Designing a minibinder against a gamma-butyrobetaine hydroxylase-like domain

Our target was a Burkholderiaceae protein containing a gamma-butyrobetaine hydroxylase-like N-terminal domain.

Here is its sequence, which may cover just one domain: MTPPTDITLDPSGRAMTLRWPDRETQRIDYARLRRDCPCAECRRIRRDGGSVPVQPDIALEHVEAAGYGIRLVFGDGHARGIYPWSYLAELAQA

And here is the 65-residue minibinder we started from: QFTFIIDVNRDLLRAFPASDDPNYVAGEMEDPDGTVWRWELRRRPRADGSALFTLRFLRAEDVAQ

Backbone model:
């Protein structure tokens, strides 16, 4: 999976904007990224019918990047989510 | 592989290796398909004291001069 053209982080807007070479620009709120975190714990919670707890004004504290995607650290202390580029692209389509 | 930390709440950019420019760091990375990308990370200050952070990905061959 190739990376996007760019990613813009807006701390005051609490959203991430991703521009892709072959699809429409997407804007994903930090709260949605936290709710839809793909780590094993969060996926298990959703699979079991529960809800991932998310503050509506959650902050994104750190971003770490690698060739396949990004790791996000949120203001609630959750740092387990690794978001491959393909997963980010799929979030925009949902 | 590259690693950087954007501390969005503190409006700071930390790169590894460290950069002398507080608003810009760049490097290369290889994706899983073997394509080499240049990445650029820019911090853009705003009047309210916050910042926007933009991470761009360019094919390394497209930025050669």
């Amino acid at each position: 999976m190739t990376p996007p053209t760019d990613i813009t982080l807006d701390p005051s807007g609490r959203a991430m904007t991703l521009r892709w070479p072959d699809r429409e620009t997407q804007r994903i709120d930090y709260a949605r990224l936290r709710r839809d975190c793909p780590c094993a714990e969060c996926r298990r919670i959703r699979r079991d019918g529960g809800s991932v707890p998310v503050q509506p004004d959650i902050a994104l504290e750190h971003v770490e990047a690698a060739g396949y995607g990004i790791r996000l650290v949120f203001g609630d202390g959750h740092a387990r989510g690794i978001y491959p580029w393909s997963y980010l692209a799929e979030l925009a389509q949902a | 592989q590259f690693t950087f930390i954007i501390d969005v709440n503190r409006d700071l950019l930390r790169a590894f290796p460290a950069s002398d420019d507080p608003n810009y760091v760049a490097g290369e990375m290889e994706d899983p398909d073997g394509t080499v990308w240049r990445w650029e990370l820019r911090r853009r200050p705003r009047a309210d004291g916050s910042a926007l952070f933009t991470l761009r990905f360019l094919r390394a061959e497209d930025v050669a001069q």

The site took in two target strands, T5 to D10 and E61 to A65, along with neighbouring loops and the helical residue W85. The binder's fifth strand paired with the former strand, and its first strand with the latter.

Nothing was measured in a lab: every structure was computed, and every effect was judged from the predicted interface. A script chose the replacements, all in the binder, and each mutant was built from and compared with the best so far, which I'll call the working design.

Mutant 1. We began with N9E+M29Q+R46Q+R56K, and the predicted hold on the target was far looser. The binder's R46 had formed a salt bridge with target D10, M29 had rested against target P3 and G67, and R56 against target D6. Glutamine at 46 removed a useful charge, and glutamate at 9 may have repelled target E61. No reliable pose emerged, though, so we can't single out a cause.

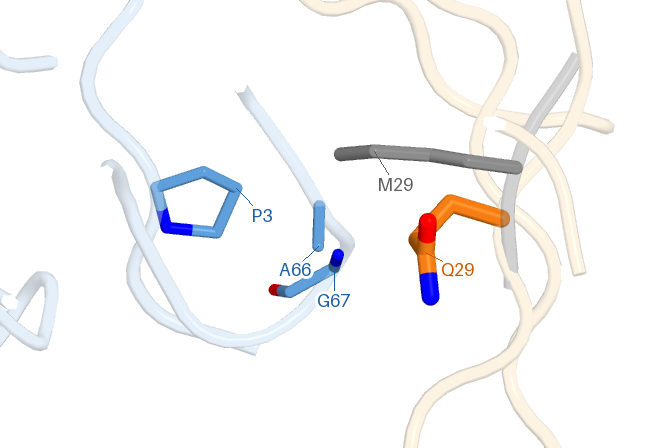
M29Q is shown near target P3, A66 and G67, with the old side chain gray, the new one orange and target residues blue. Dashes in these pictures mark polar contacts in a single prediction; a bond that most other predictions lack is treated as absent in the text.

Mutant 2. F2A+F4Y+F53D+F57V sharply decreased the predicted affinity, and the binder could not be placed with confidence. Previously, F2 and F4 had leaned on target A65, F53 on target L9, and F57 on target P3, P4 and W85. A charge beside leucine and a small valine in place of a broad ring seem poor matches for those nonpolar surfaces, but their effects weren't separated.

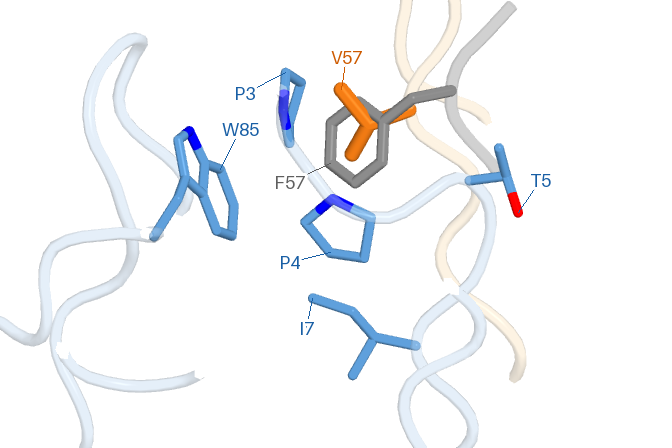
F57V is shown with target P3, P4, T5, I7 and W85.

Mutant 3. V8M+L55I was predicted to make the binder bind better. Methionine kept valine's contacts with target P11 and L60 and its backbone hydrogen bond to target E61, and added packing against target L9 and E61. Isoleucine at 55 met target I7 just as leucine had. Elsewhere, binder F4 gained a backbone bond to target A65, while binder F2, T54 and R56 gave up contacts. Methionine's longer, flexible reach is a plausible explanation, although it wasn't tested alone. Both replacements entered the working design.

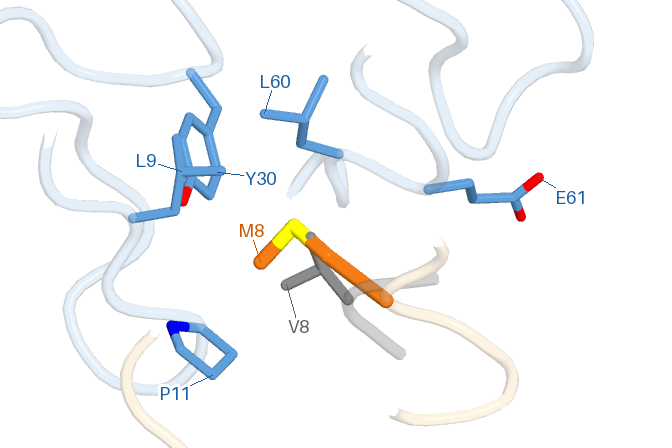
V8M is shown among target L9, P11, Y30, L60 and E61.

Mutant 4. With W37Y+L52T+I55L+F57P, the modelled hold became much looser. Proline at 57, which has neither an aromatic ring nor a backbone NH, lost the contact with target W85 and the hydrogen bond to target T5. Tyrosine at 37 traded target T2 and P3 for G67, and threonine at 52 let go of target T8, while leucine at 55 stayed paired with target I7. A frayed end to the fifth strand probably contributed.

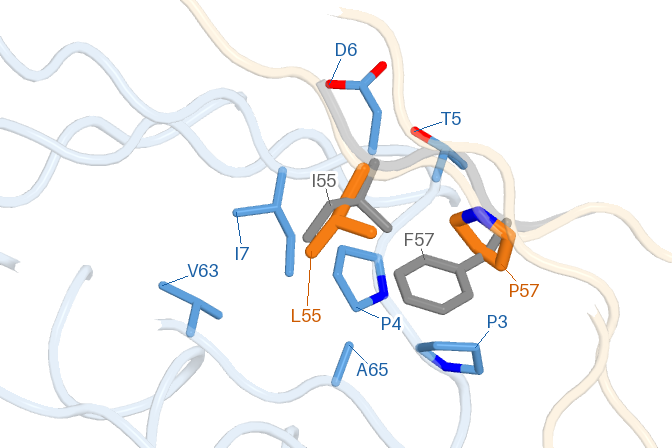
F57P and I55L are shown beside target P3 through I7, V63 and A65.

Mutant 5. F2Y left the predicted affinity about where it was. In the binder's opening loop, phenylalanine had only grazed target A65 and A66, and tyrosine found no lasting partner, so the added hydroxyl apparently had little to offer. The working design stayed unchanged.

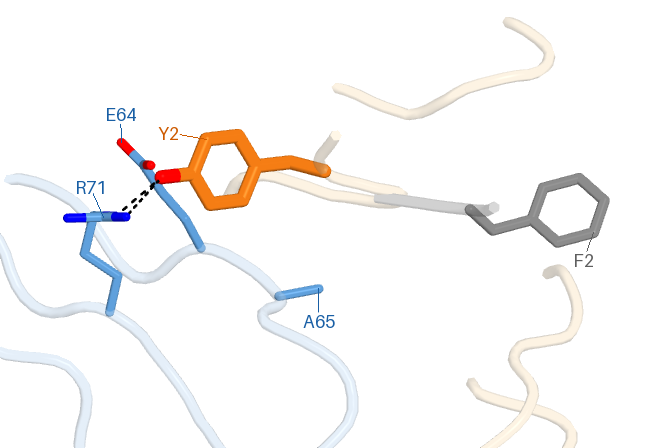
F2Y is shown near target E64, A65 and R71, with the old binder laid onto the new pose.

Mutant 6. F16N improved the computed binding. Neither side chain at this loop position made sustained contact with the target. Elsewhere, binder R56 regained target D6 and binder R46 lost its hydrogen bond to target S12, which hardly explains the gain. Perhaps a small polar residue suited the binder's own loop better. F16N was carried forward.

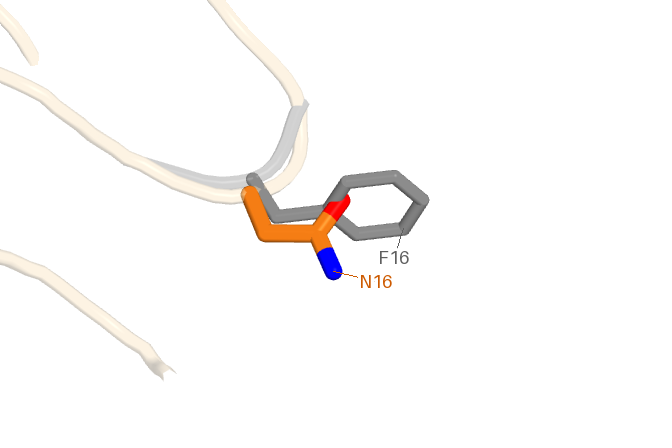
F16N is shown with no target residue close enough to draw.

Mutant 7. Next came I6F+M8V+N9D+L52T, and the predicted hold loosened. Phenylalanine at 6, in the first strand, lost the backbone pairing with target V63 and bonded to target H62 instead. Valine at 8 gave up methionine's packing against target L9, L60 and E61, aspartate at 9 put a negative charge beside that same glutamate, and threonine at 52 lost target T8. Disturbed pairing, thinner packing and repulsion could all have mattered.

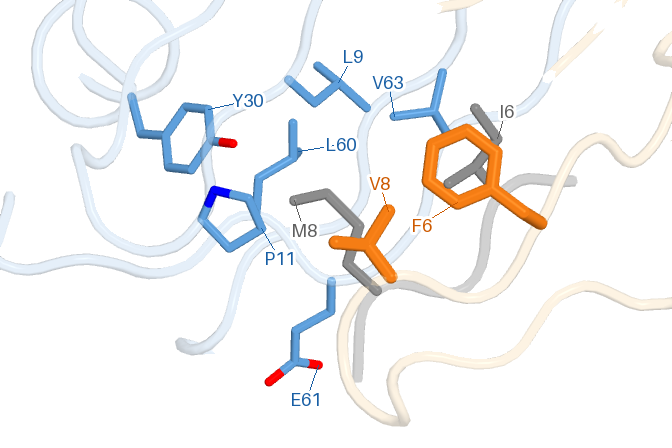
M8V and I6F are shown with target L9, P11, Y30, L60, E61 and V63.

Mutant 8. F2Y+T3V did not appreciably alter the modelled affinity. Threonine at 3 had only brushed target A65, whereas valine formed a backbone hydrogen bond with it, and tyrosine at 2 skimmed target E64 and A65. Meanwhile binder R56 lost target D6. The extra bond brought no evident net gain, and the pair was set aside.

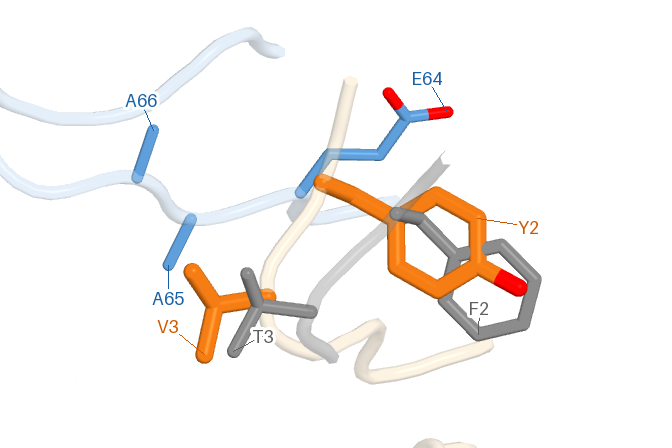
T3V and F2Y are shown near target E64, A65 and A66.

Mutant 9. F2Y, now on the design carrying F16N, made essentially no difference to predicted binding. Neither ring settled against the target, again suggesting that position 2 lay outside the useful interface. The working design kept its phenylalanine.

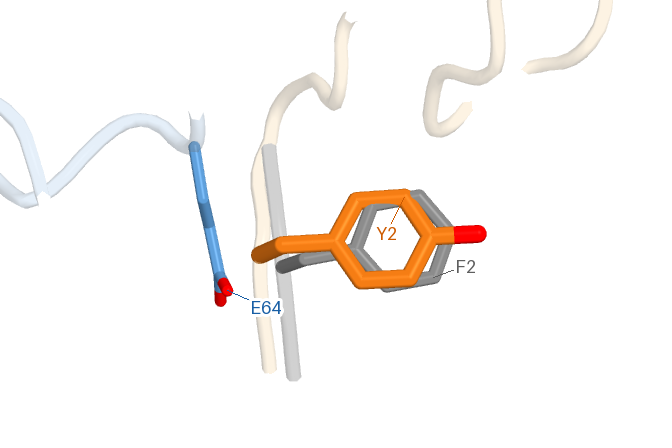
F2Y is shown beside target E64.

Mutant 10. The replacement was L41A, and the computed hold was looser. This fourth-strand position had no stable target contact before or after, and the scattered contact changes elsewhere don't account for the result. One possibility is that leucine's bulk supported the binder's own sheet in a way alanine couldn't.

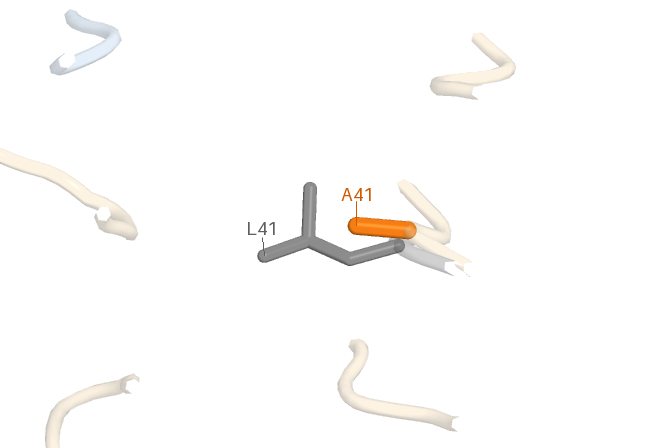
L41A is shown with no target residue within drawing range.

Mutant 11. D7K+P32K+I55K+R56I greatly reduced the expected affinity and left no trustworthy pose. D7 had hydrogen-bonded to target H62, P32 had rested on target Y68, I55 on target I7, and R56 on target D6. Lysines thus displaced a hydrogen-bond acceptor and two nonpolar side chains, while a positive charge vanished from beside an aspartate. Any of these could have hurt.

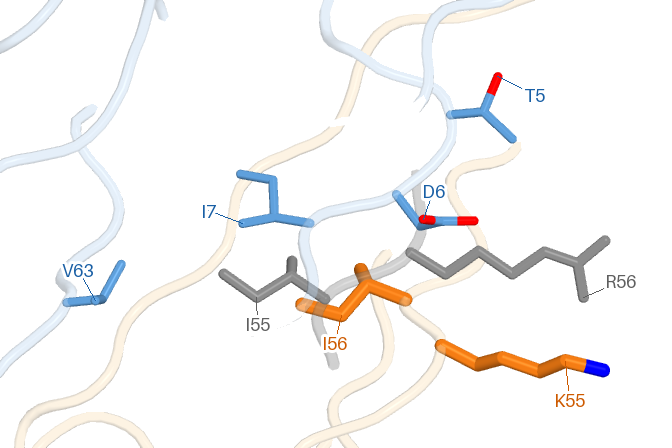
I55K and R56I are shown near target T5, D6, I7 and V63, with the mutant laid onto the earlier design's pose.

Mutant 12. F4I+D7K+A51M+F57Y was predicted to make binding far worse, and the binder's placement was uncertain. Beforehand, F4 had paired with target A65, D7 had bonded to target H62, A51 had lightly touched target L9 and P11, and F57 had lain against target P3 and W85. D7K also appeared in the previous mutant, which makes it a suspect without establishing blame.

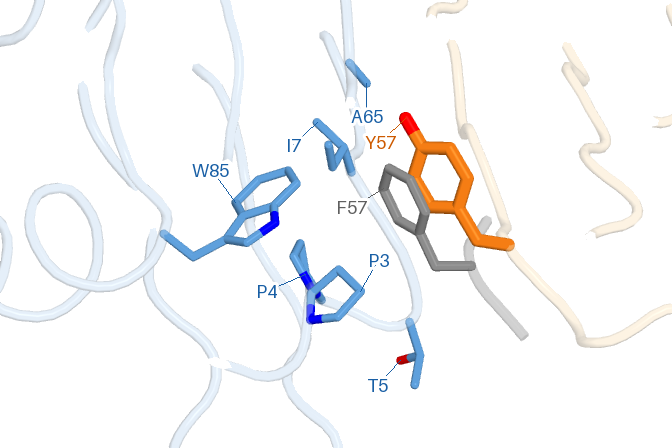
F57Y is shown with target P3, P4, T5, I7, A65 and W85.

Mutant 13. With F57Y alone, the predicted hold was neither noticeably tighter nor looser. Tyrosine preserved the packing against target P3 and W85 and the backbone bond to target T5. Either aromatic ring seemed to suit this patch, so F57Y by itself didn't explain the previous result. It wasn't adopted.

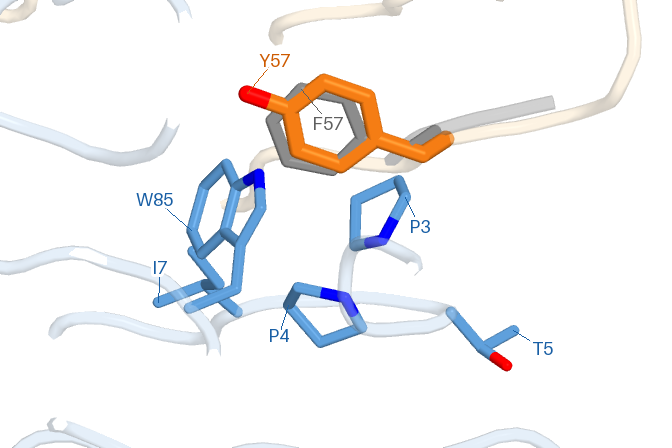
F57Y is shown beside target P3, P4, T5, I7 and W85.

Mutant 14. F4M decreased the computed affinity. Methionine retained both the backbone bond and the packing with target A65, but binder I5 lost target H62, binder D33 lost its bond to target M1, and binder R56 lost target D6. The local contacts don't explain the drop; I'd guess that the rigid ring had helped seat the first strand.

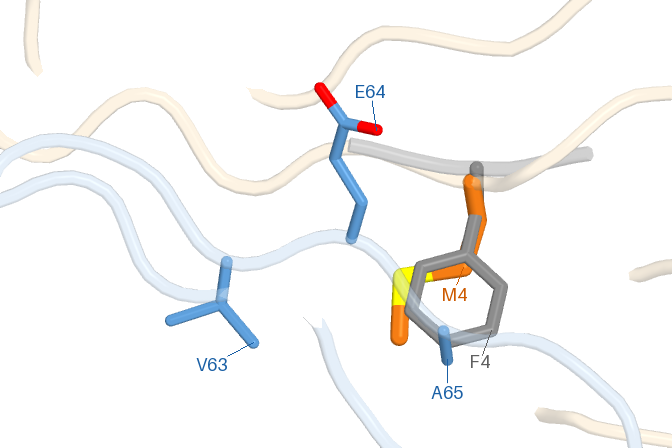
F4M is shown alongside target V63, E64 and A65.

Mutant 15. M8Q+D31L worsened the modelled binding. Glutamine left methionine's place against target L9, L60 and E61 for target P11 and S12, while leucine at 31, in the third strand, picked up target P3 and G67. Notice that the first strand slipped by two residues: binder F4 now paired with target V63 instead of A65, and binder I6 with target E61 instead of V63. A polar residue at 8 may have released a hydrophobic anchor, though D31L could also have contributed.

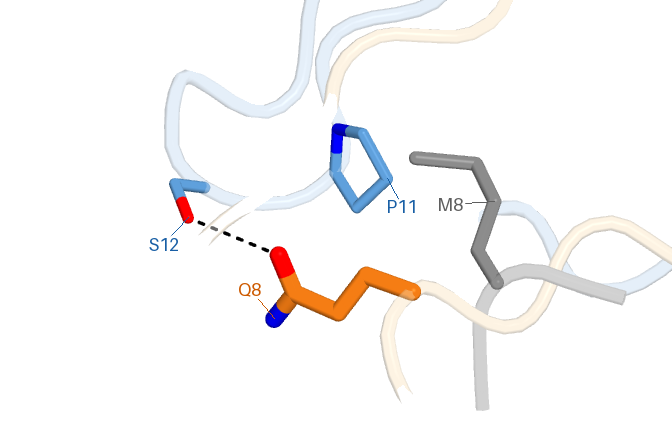
M8Q is shown near target P11 and S12, with the old binder laid onto the new pose.

Mutant 16. Then came F2Y+T3V+A18P+E30T, and the predicted hold tightened. Valine at 3 turned a glancing contact with target A65 into nonpolar packing, while positions 2, 18 and 30 had no persistent target partners before or after. Since F2Y+T3V had made little difference on the same background, the gain apparently needed A18P, E30T or both. Proline might have stiffened its loop, and threonine often suits strands, but the contacts can't settle this. All four joined the working design.

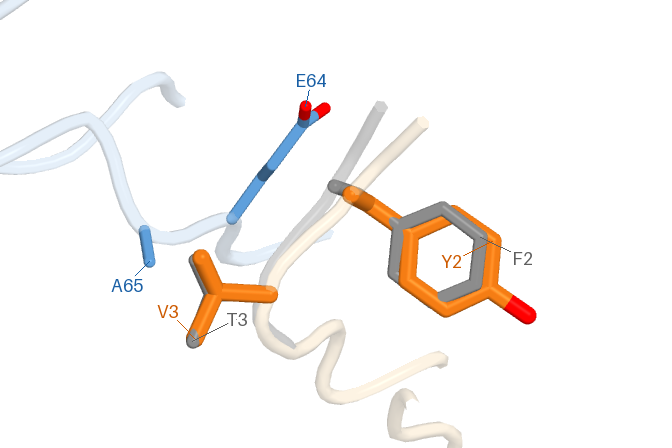
T3V and F2Y are shown beside target E64 and A65.

Mutant 17. I5V+D11L lowered the predicted affinity. The shorter valine kept target E64 but no longer reached target H62. Leucine at 11, in the second strand, made a new contact with target P11, yet binder I6 and F53 both lost their packing against target L9, and binder N9 lost its backbone bond to target E61. Those losses plausibly outweighed the gains.

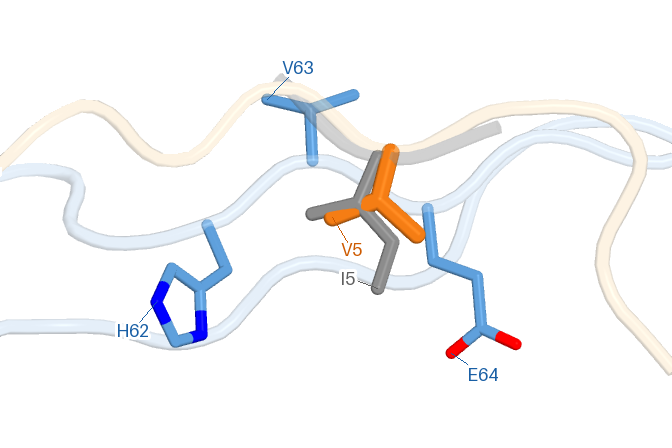
I5V is shown with target H62, V63 and E64.

Mutant 18. With D11L+L12E, the binder was expected to bind about as well as before. Neither position had engaged the target; now leucine just grazed target P11, and glutamate found no partner. Binder D7 and N9 lost hydrogen bonds to target H62 and E61, respectively, at little apparent cost. That points toward I5V in the previous mutant, although L12E clouds the comparison. Neither replacement was kept.

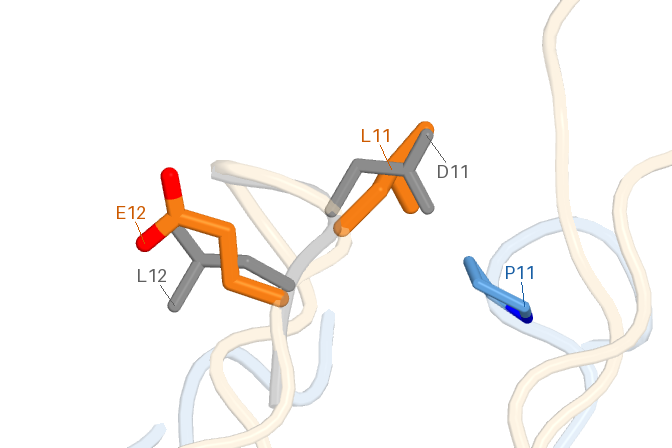
D11L and L12E are shown near target P11.

So the best design was mutant 16, which combined V8M+L55I, F16N and F2Y+T3V+A18P+E30T. It was predicted to bind far better than the starting design, with a confidently modelled interface.

Here is its sequence: QYVFIIDMNRDLLRANPPSDDPNYVAGEMTDPDGTVWRWELRRRPRADGSALFTIRFLRAEDVAQ

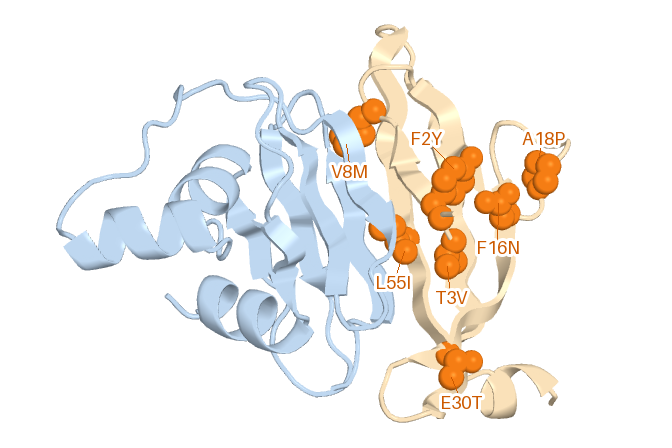
The whole final complex is shown with the target pale blue, the binder pale orange and the side chains that differ from the start as orange spheres.

What, then, did this target want? The predictions favored backbone pairing along both of its strands. On one side, binder F53, I55 and F57 paired with target L9, I7 and T5. The favored side chains were nonpolar: phenylalanine at 53, isoleucine or leucine at 55, and an aromatic ring at 57, phenylalanine or tyrosine, against target P3 and W85. Binder P32, D33, W37 and L52 added flanking contacts.

On the other side, binder F4 and I6 paired with target A65 and V63, and binder M8 and N9 with target E61. Here the predictions favored phenylalanine over methionine at 4. Combined replacements also suggested isoleucines at 5 and 6, aspartate at 7 beside target H62, and a long hydrophobic side chain at 8 reaching target L9, P11 and L60. Away from the interface, asparagine was preferred to phenylalanine at 16 and leucine to alanine at 41, while either ring served at 2.

Finally, with the caution that these were only tried in combinations, the predictions favored avoiding charges at binder positions 53 and 55, valine or proline at 57, lysine at 7, a short or polar residue at 8, and an acid at 9 facing target E61.